# Changes to a minibinder against a dirigent protein

The target was a dirigent protein from Marchantia polymorpha.

Target sequence: MFRMAGMSVQLRACTCLLMVAISISESGAAVDAKKVKKLEFYLHEQFISEPGYPATDVLAASATGNTSTYAFGNLGISEQVIRDGVSNVSTIIGRAPGTFQPNKQERTFALYKLLTLQTKEWNGTLVVFSDWISDAPSNEWTVVGGTGTFRMMRGYAINTKADGSAQTAFITFKWEVFLTPY

Starting binder sequence: DDDDNDYLLYDFIGFPQRITRQKKKNPGKSADELKAEAREEFDEYVKDYSDDDKEALERLYQLLMEKLFG

Backbone model:
């Protein structure tokens, strides 16, 4: 074997510089080829209808006739309004039709939505779904894909409660969506 | 605190639509008859909840009854 200690200092220094230059070049090119886009908006869920704010959720079917929301074999449908703010008079920028399916885990839904967005900047849809836990402080959603503005995007979303309570019979969720191209 | 009870909104989802449908399907029933039937169904639905959870669900029930029957 050729001994590195017997080699000239120049040869060892050249090898080190080459490995560093290669690493920097590859890392820089990969980072620069991708851009992360962040969206923020608010989904408004209404549990008891009010004038101008109809209830957003319906328990549509039950395989067993058990009308408990968490009963396995039930199917719900929903459509929340998407606004650019937490207030229920903020500008409407879209709608989020979807389904919720109670699963066998406590207080959990297999839950998915078609986020339909129409703004000055956005014209398209995002498909999201989650193993959503109703009493968790936040939930993560997979971004499966999108259309229009969001074609060829991937990423994730986080929703958190921003307003509302059991006392007000509505909840407004802040949604943060993080997207990158394929 | 109040944030711990917010998940009970999801337990309540099906109840408003059932009562609204019964009211529409039975225009000949009095408000008192419809309320009595709703009361029985709700009491059976919540019978196994903790006292604190029953109290939260009762407030939702009363809000619903006010909206539907005044």
């Amino acid at each position: 074997m050729f001994r590195m200690a017997g080699m000239s200092v120049q040869l060892r220094a050249c090898t080190c510089l080459l490995m560093v230059a290669i690493s920097i070049s590859e890392s820089g090119a990969a980072v620069d080829a991708k851009k992360v886009k962040k969206l923020e908006f608010y989904l408004h869920e209404q549990f008891i209808s009010e004038p101008g704010y109809p209830a957003t959720d319906v328990l549509a079917a039950s395989a067993t006739g058990n009308t408990s929301t968490y009963a396995f074999g039930n199917l719900g449908i929903s459509e929340q309004v998407i606004r650019d703010g937490v207030s229920n008079v903020s500008t409407i920028i879209g709608r989020a039709p979807g389904t919720f399916q109670p699963n066998k885990q406590e207080r959990t839904f297999a839950l998915y939505k078609l986020l339909t967005l129409q703004t000055k900047e956005w014209n398209g849809t995002l498909v999201v779904f989650s193993d959503w836990i109703s009493d968790a402080p936040s939930n993560e959603w997979t971004v499966v894909g999108g259309t229009g503005t969001f074609r060829m995007m991937r990423g994730y979303a986080i929703n958190t409660k921003a307003d509302g309570s059991a006392q007000t019979a509505f909840i407004t969720f802040k949604w943060e969506v993080f997207l990158t191209p394929y | 605190d109040d944030d711990d009870n917010d998940y009970l909104l999801y337990d309540f989802i099906g109840f408003p639509q059932r009562i609204t449908r019964q009211k529409k399907k039975n225009p000949g029933k009095s408000a008192d008859e419809l309320k009595a039937e709703a009361r029985e169904e709700f009491d059976e639905y919540v019978k196994d909840y903790s006292d604190d959870d029953k109290e939260a669900l009762e407030r939702l029930y009363q809000l619903l009854m006010e909206k539907l029957f005044g």

All structures and outcomes described here were computed, and none was tested in the laboratory.

Step 1. In the binder's first helix, tyrosine 10 was changed to phenylalanine and isoleucine 13 to phenylalanine. Tyr10 had hydrogen-bonded to target Glu45 amid Phe47, Tyr70, Phe109 and Trp132, while Ile13 lay against target Phe47, Asp57 and Phe100. The predicted effect was strongly negative, and no reliable complex emerged. Loss of the hydroxyl at 10 or a poor fit at 13 could have been responsible.

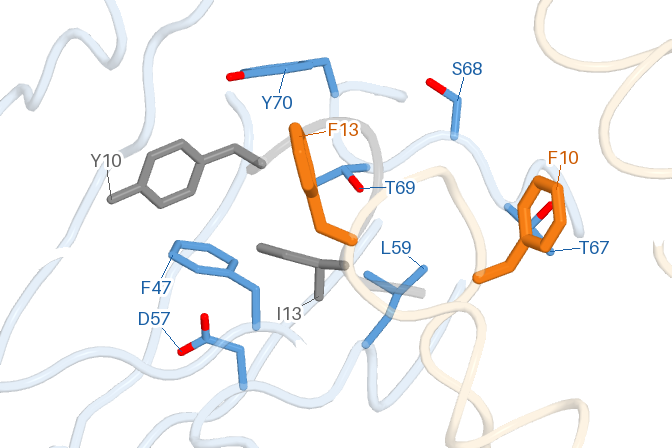
Tyrosine 10 and isoleucine 13 to phenylalanine, overlaid on the earlier pose near target Phe47, Asp57 and Tyr70, with old side chains gray, new ones orange and target residues blue. The close-ups each come from a single predicted structure, whose polar contacts are dashed; the text goes by what most predictions agree on, which may be fewer bonds.

Step 2. Binder aspartate 6, salt-bridged to target Lys161, became glutamate, and tyrosine 7, resting on target Arg107, Ser134 and Asp135, became arginine. Predicted affinity was much lower. Glu6 kept the salt bridge but lacked the former hydrogen bond to the target Ala166 backbone. Arg7 sat close to Arg107, where repulsion between positive charges probably contributed.

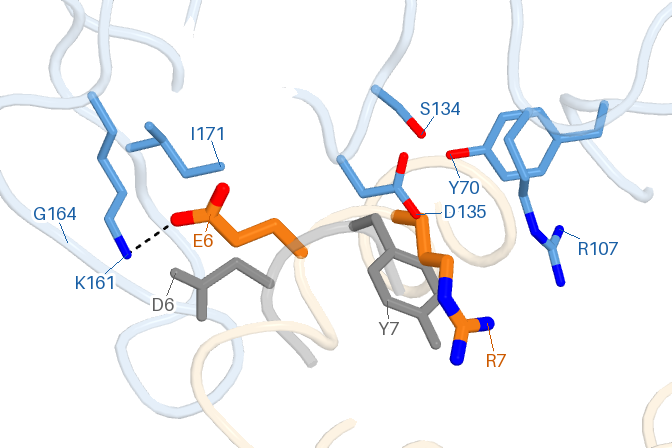
Aspartate 6 to glutamate and tyrosine 7 to arginine, with target Arg107, Asp135 and Lys161.

Step 3. Leucine 9 was changed to valine and proline 16 to tryptophan. Leu9 had contacted target Phe47, Ala166, Ala169 and Ile171, whereas Pro16 only grazed Phe47. The pair had a large negative predicted effect. Val9 reached just Phe47 and Ala166, and Trp16 met target Ile48. Binder Tyr10 lost its bond to Glu45, suggesting that the helix had settled differently.

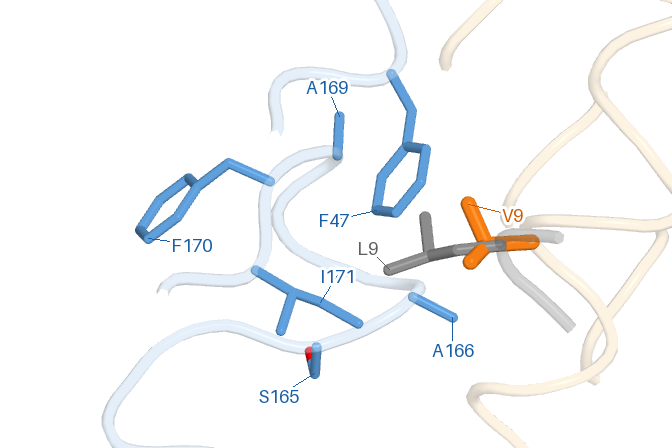
Leucine 9 to valine, with target Phe47, Ala166, Ala169 and Ile171.

Step 4. Aspartate 11 became alanine and valine 46 became threonine. Asp11 had touched target Thr69 and Tyr70 and formed a salt bridge with Arg107; Val46, in the binder's second helix, had no stable target contact. Predicted affinity was far lower, and the binder could not be placed with confidence. The missing salt bridge or a disturbance of the second helix might explain this.

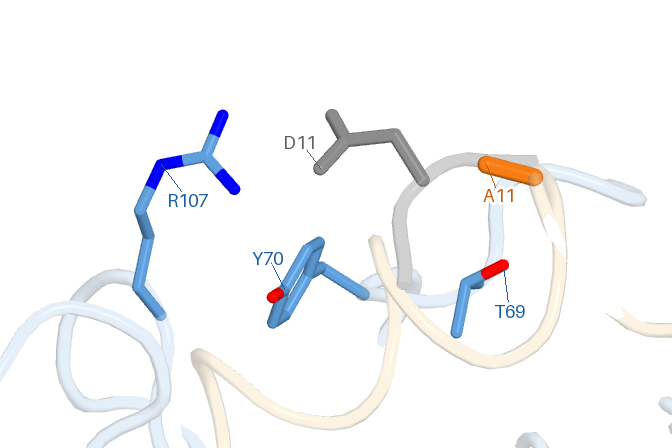
Aspartate 11 to alanine, overlaid on the earlier pose beside target Thr69, Tyr70 and Arg107.

Step 5. Tyrosine 10, the partner of target Glu45, was changed to tryptophan, and isoleucine 13, beside target Phe47 and Asp57, to tyrosine. The predicted effect was sharply negative. Trp10 extended to target Phe173 and Tyr13 bonded to the Asp57 backbone, but the Glu45 hydrogen bond disappeared, as did one between binder Arg18 and target Thr67. The larger rings apparently could not make up for these polar contacts.

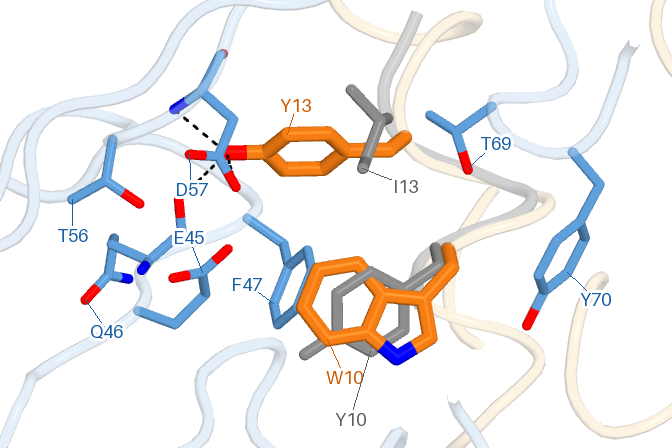
Tyrosine 10 to tryptophan and isoleucine 13 to tyrosine, with target Glu45, Phe47, Asp57 and Tyr70.

Step 6. Glycine 14, which skimmed target Leu59 and Thr69, became alanine. Arginine 59, in the binder's third helix and lightly touching target Gln167, became tyrosine. Predicted affinity was essentially unchanged, and the starting design remained the current lead. Ala14 settled against Leu59 and Tyr59 against Gln167, but these contacts seemed to add little.

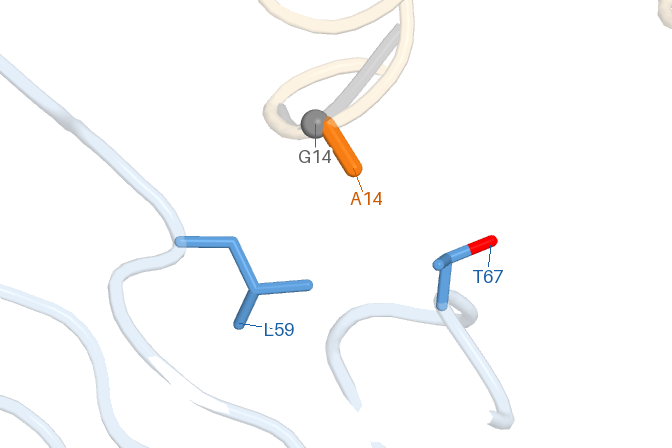
Glycine 14 to alanine, with target Leu59 and Thr67.

Step 7. Proline 16 was changed to arginine and arginine 59 to lysine; they had only brushed target Phe47 and Gln167, respectively. Predicted affinity was higher, and this design became the current lead. Arg16 hydrogen-bonded to the target backbone at Phe47 and Asp57, while Lys59 made no lasting contact. Arginine's long reach and hydrogen-bond donors suit exposed backbone carbonyls, and removing proline may also have steadied the helix. Binder Asp11 lost its salt bridge to target Arg107.

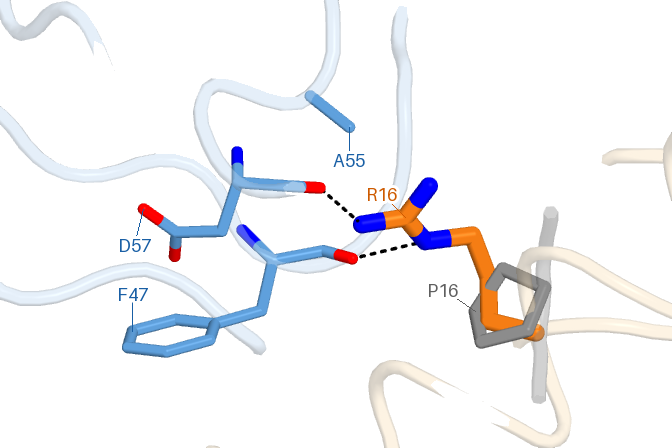
Proline 16 to arginine, with target Phe47, Ala55 and Asp57.

Step 8. Aspartate 2 became leucine, asparagine 5 methionine, leucine 9 alanine and tyrosine 10 leucine. The first two had scarcely met the target loop around Gln167, while Leu9 lay on target Phe47 and Ile171 and Tyr10 occupied the aromatic pocket by Glu45. The predicted effect was negative. Leu2 gained Gln167, but Ala9 lost Ala169 and Ile171, and Leu10 lost Glu45, Phe109 and Ser134. A less complete, purely nonpolar filling of the pocket was a plausible cause.

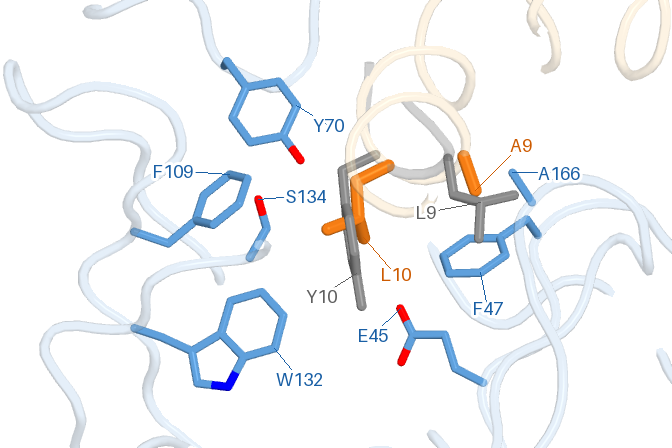
Tyrosine 10 to leucine and leucine 9 to alanine, with target Glu45, Phe47, Trp132 and Ala166.

Step 9. Aspartate 3, salt-bridged to target Lys161, was changed to serine, and leucine 9, on the nonpolar patch around target Phe47, to proline. Predicted affinity came out lower. The salt bridge was gone, Pro9 missed target Ala169, and binder Asp6 and Tyr7 each lost a hydrogen bond. Proline lacks the amide hydrogen that a helix uses, so it may have distorted this segment.

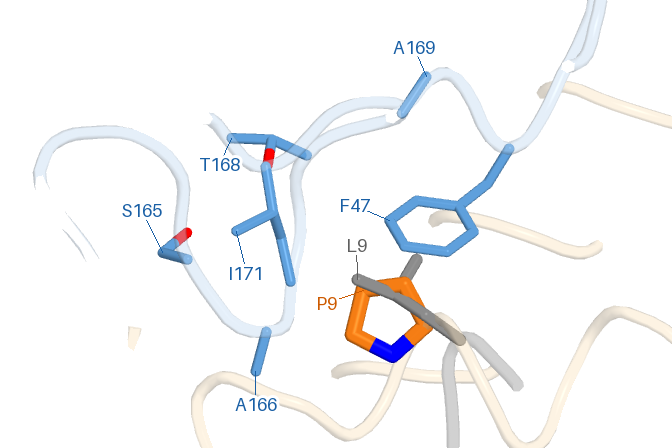
Leucine 9 to proline, with target Phe47, Ala166, Ala169 and Ile171.

Step 10. Aspartate 11, next to target Thr69 and Tyr70, became histidine. Glutamine 17, which touched target Val58 and hydrogen-bonded to the Leu59 backbone, became tyrosine. Together they had a negative predicted effect. His11 preserved the existing contacts, whereas Tyr17 lay against target Leu59 and Thr67 without the hydrogen bond. The edge of that target strand probably suited an amide better than a ring.

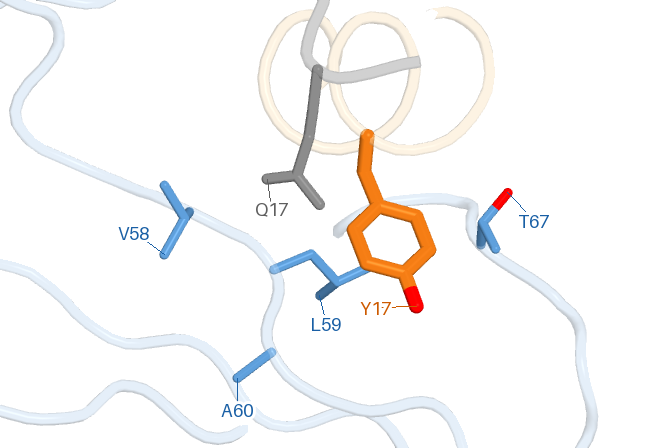
Glutamine 17 to tyrosine, with target Val58, Leu59 and Thr67.

Step 11. Aspartates 1 and 3 were changed to serine, tyrosine 7 to phenylalanine and leucine 63 to lysine. Asp1 had no regular partner, Asp3 paired with target Lys161, Tyr7 hydrogen-bonded to target Arg107, and Leu63 touched target Ile48. The predicted effect was positive, and all four were carried into the current lead. Phe7 still rested on Arg107 and Asp135 without the hydroxyl bond, Ser3 gave up the salt bridge, and Lys63 met target Thr168. The contacts did not explain the gain, although thinning the binder's N-terminal cluster of negative charges may have helped.

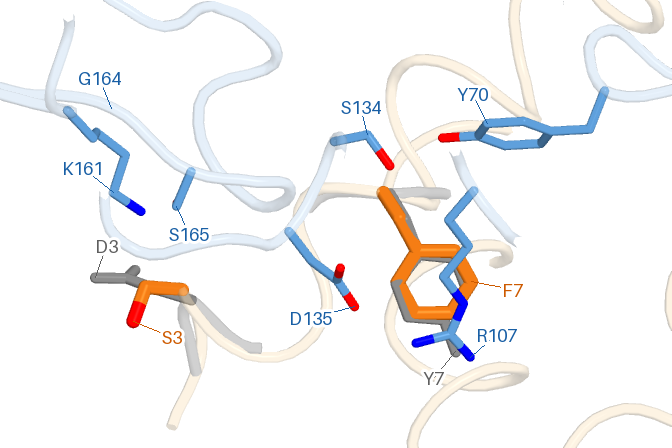
Tyrosine 7 to phenylalanine and aspartate 3 to serine, with target Arg107, Asp135 and Lys161.

Step 12. Aspartate 6, salt-bridged to target Lys161, became asparagine. In the third helix, leucine 60 became isoleucine, lysine 63 methionine and lysine 67 glutamate; these had touched target Ile48 and Ala169, Thr168, and Ser49, respectively. Predicted affinity was lower. Asn6 held Lys161 by a neutral hydrogen bond only, and Glu67 bonded to the Ser49 backbone. Losing the charge pair, and removing two lysines near target Glu50, could both have been costly.

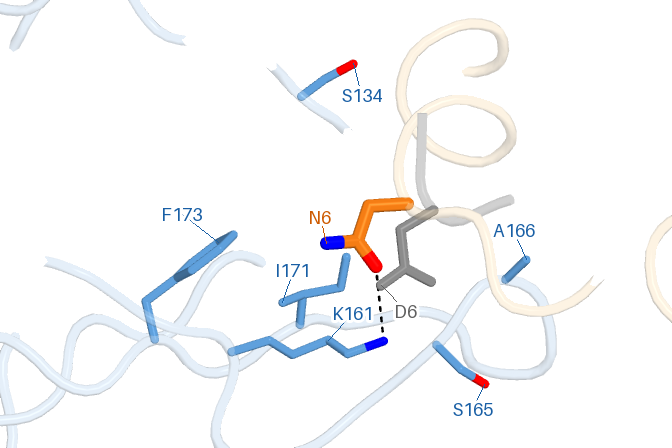
Aspartate 6 to asparagine, with target Lys161, Ala166 and Ile171.

Step 13. Phenylalanine 7, on target Arg107 and Asp135, was changed back to tyrosine, and leucine 9, spanning target Phe47, Ala166, Ala169 and Ile171, to alanine. The predicted effect was neutral, and the current lead was retained. Tyr7 regained its Arg107 bond, Ala9 kept only Phe47 and Ala166, and binder Asn5 and Asp6 gained hydrogen bonds to the loop around target Gln167. Either gains offset losses or leucine's extra reach mattered little.

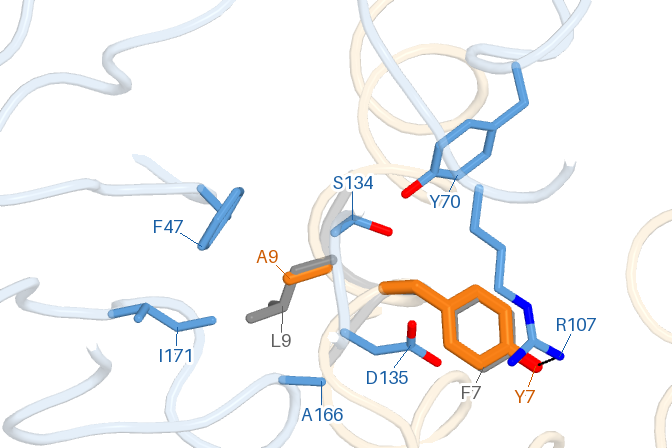
Phenylalanine 7 to tyrosine and leucine 9 to alanine, with target Phe47, Arg107, Asp135 and Ile171.

Step 14. Aspartate 11, touching target Thr69 and Tyr70, became alanine, and alanine 56, without a consistent target contact, became valine. Predicted affinity was higher, making this the current lead. Ala11 kept the Tyr70 contact and the main-chain bond to Thr69, while Val56 grazed target Ala166. Binder Tyr45 gained contacts with target Ser68 and Thr69, perhaps because alanine left more room. Unlike in step 4, Asp11 had no salt bridge to lose and Val46 was intact; either difference might account for the contrast.

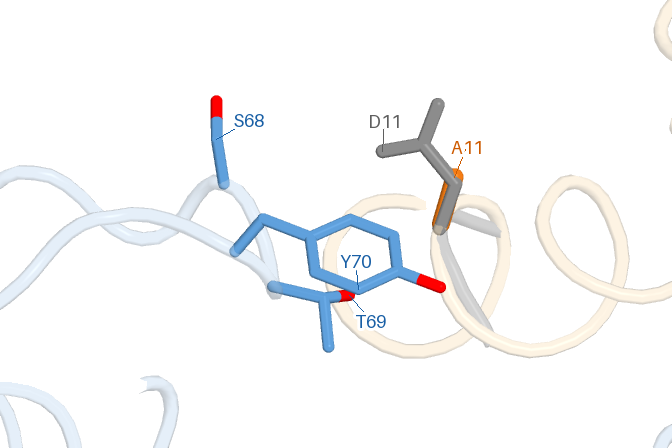
Aspartate 11 to alanine, with target Ser68, Thr69 and Tyr70.

Step 15. Phenylalanine 7 was changed to asparagine, leucine 9 to methionine, arginine 18 to lysine and leucine 60 to tyrosine. Phe7 had covered target Arg107 and Asp135, Leu9 and Leu60 shared target Ala169, and Arg18 hydrogen-bonded to target Thr67. Predicted affinity was substantially lower. Asn7 and Tyr60 formed new hydrogen bonds and Met9 spread over more surface, but Lys18 lacked the Thr67 bond and binder Tyr10 lost target Glu45 and Phe109. Displacement of that tyrosine may have outweighed the additions.

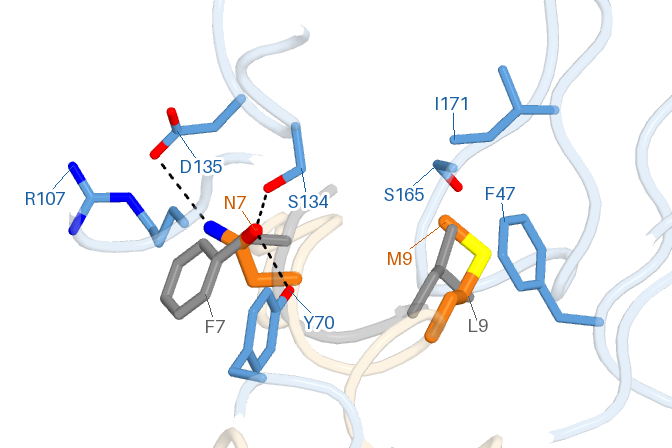
Leucine 9 to methionine and phenylalanine 7 to asparagine, with target Phe47, Arg107, Asp135 and Ile171.

Step 16. Aspartate 4, marginally in contact with target Asp135, became lysine, and arginine 18, hydrogen-bonded to target Thr67, became glutamate. Predicted affinity stayed about level, and neither change was kept. Lys4 and Glu18 only skirted those partners, while binder Ser3 gained a bond to the Asp135 backbone. The Thr67 hydrogen bond therefore appeared dispensable.

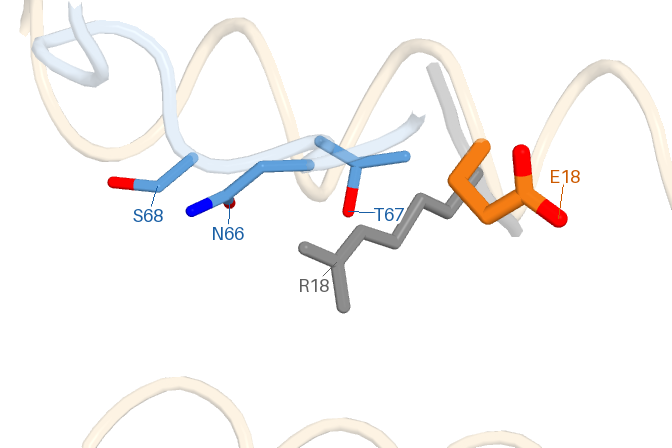
Arginine 18 to glutamate, with target Asn66, Thr67 and Ser68.

Step 17. Aspartate 4 was changed to alanine, phenylalanine 12 to threonine, lysine 63 to alanine and leucine 64 to arginine. Asp4 had lightly touched target Asp135; the other three lay against target Ile48, with Lys63 also salt-bridged to Glu50. The predicted effect was strongly negative, leaving no dependable binding arrangement. Stripping the nonpolar cover from Ile48 was a likely cause, possibly compounded by poorer packing within the binder.

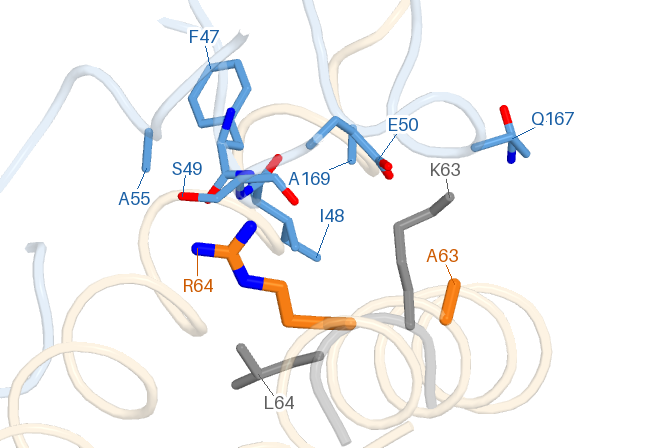
Lysine 63 to alanine and leucine 64 to arginine, overlaid on the earlier pose near target Ile48, Glu50 and Ala169.

Step 18. Leucine 9 became valine, phenylalanine 12 tyrosine, arginine 21 phenylalanine and leucine 60 alanine. The leucines had shared target Ala169, Phe12 lay on target Ile48, and Arg21 bonded to the target Leu59 backbone. Predicted affinity was far lower. Val9 and Ala60 no longer reached Ala169, Tyr12 left Ile48, and Phe21 had no persistent contact. These losses probably acted together, and none could be singled out.

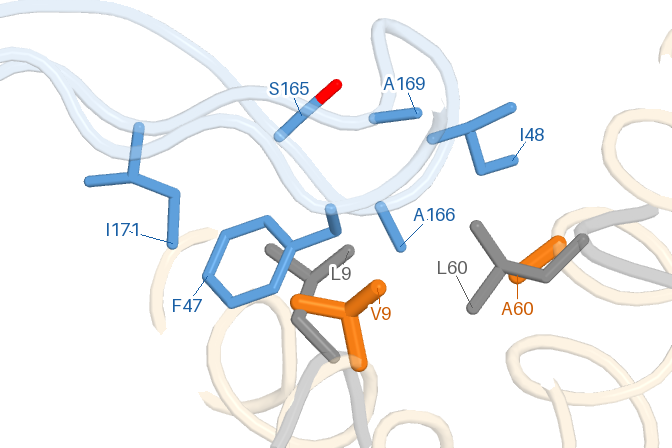
Leucine 9 to valine and leucine 60 to alanine, with target Phe47, Ile48, Ala169 and Ile171.

The best design was that of step 14, combining the changes from steps 7, 11 and 14. Its interface was modelled with confidence, and its predicted affinity was much higher than that of the starting binder.

Final binder sequence: SDSDNDFLLYAFIGFRQRITRQKKKNPGKSADELKAEAREEFDEYVKDYSDDDKEVLEKLYQKLMEKLFG

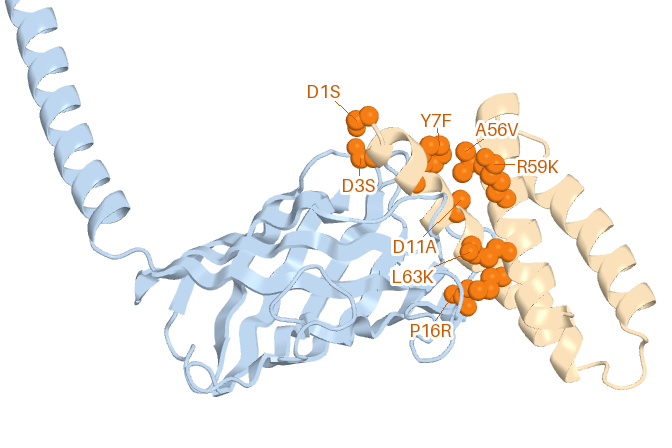
The final complex, with the target pale blue, the binder pale orange and side chains that differ from the start as orange spheres.

The predictions favored a first helix anchored by Tyr10, with its ring among target Phe47, Tyr70, Phe109 and Trp132 and its hydroxyl on Glu45. Every variant that replaced this tyrosine or broke that bond fared worse, although changes were always made in groups. Around this anchor, the favored binder had aspartate at 6 for target Lys161, an aromatic ring at 7 over Arg107 and isoleucine at 13 against Phe47. Arg16, Gln17 and Arg21 supplied hydrogen bonds to the target backbone at Phe47, Asp57 and Leu59. Nonpolar Phe12, Leu60 and Leu64 covered target Ile48 and Ala169, with Lys63 and Lys67 facing Glu50. Alanine suited position 11 in the final context, and positions 4, 14, 18 and 59 appeared tolerant.

The predictions argued against a positive charge at 7, aromatic rings at 13 or 17, polar replacements for Phe12 and Leu64, and proline or valine at 9, where leucine was retained and alanine was once tolerated. Extra contacts were generally not favored when they came at the expense of the Tyr10 anchor.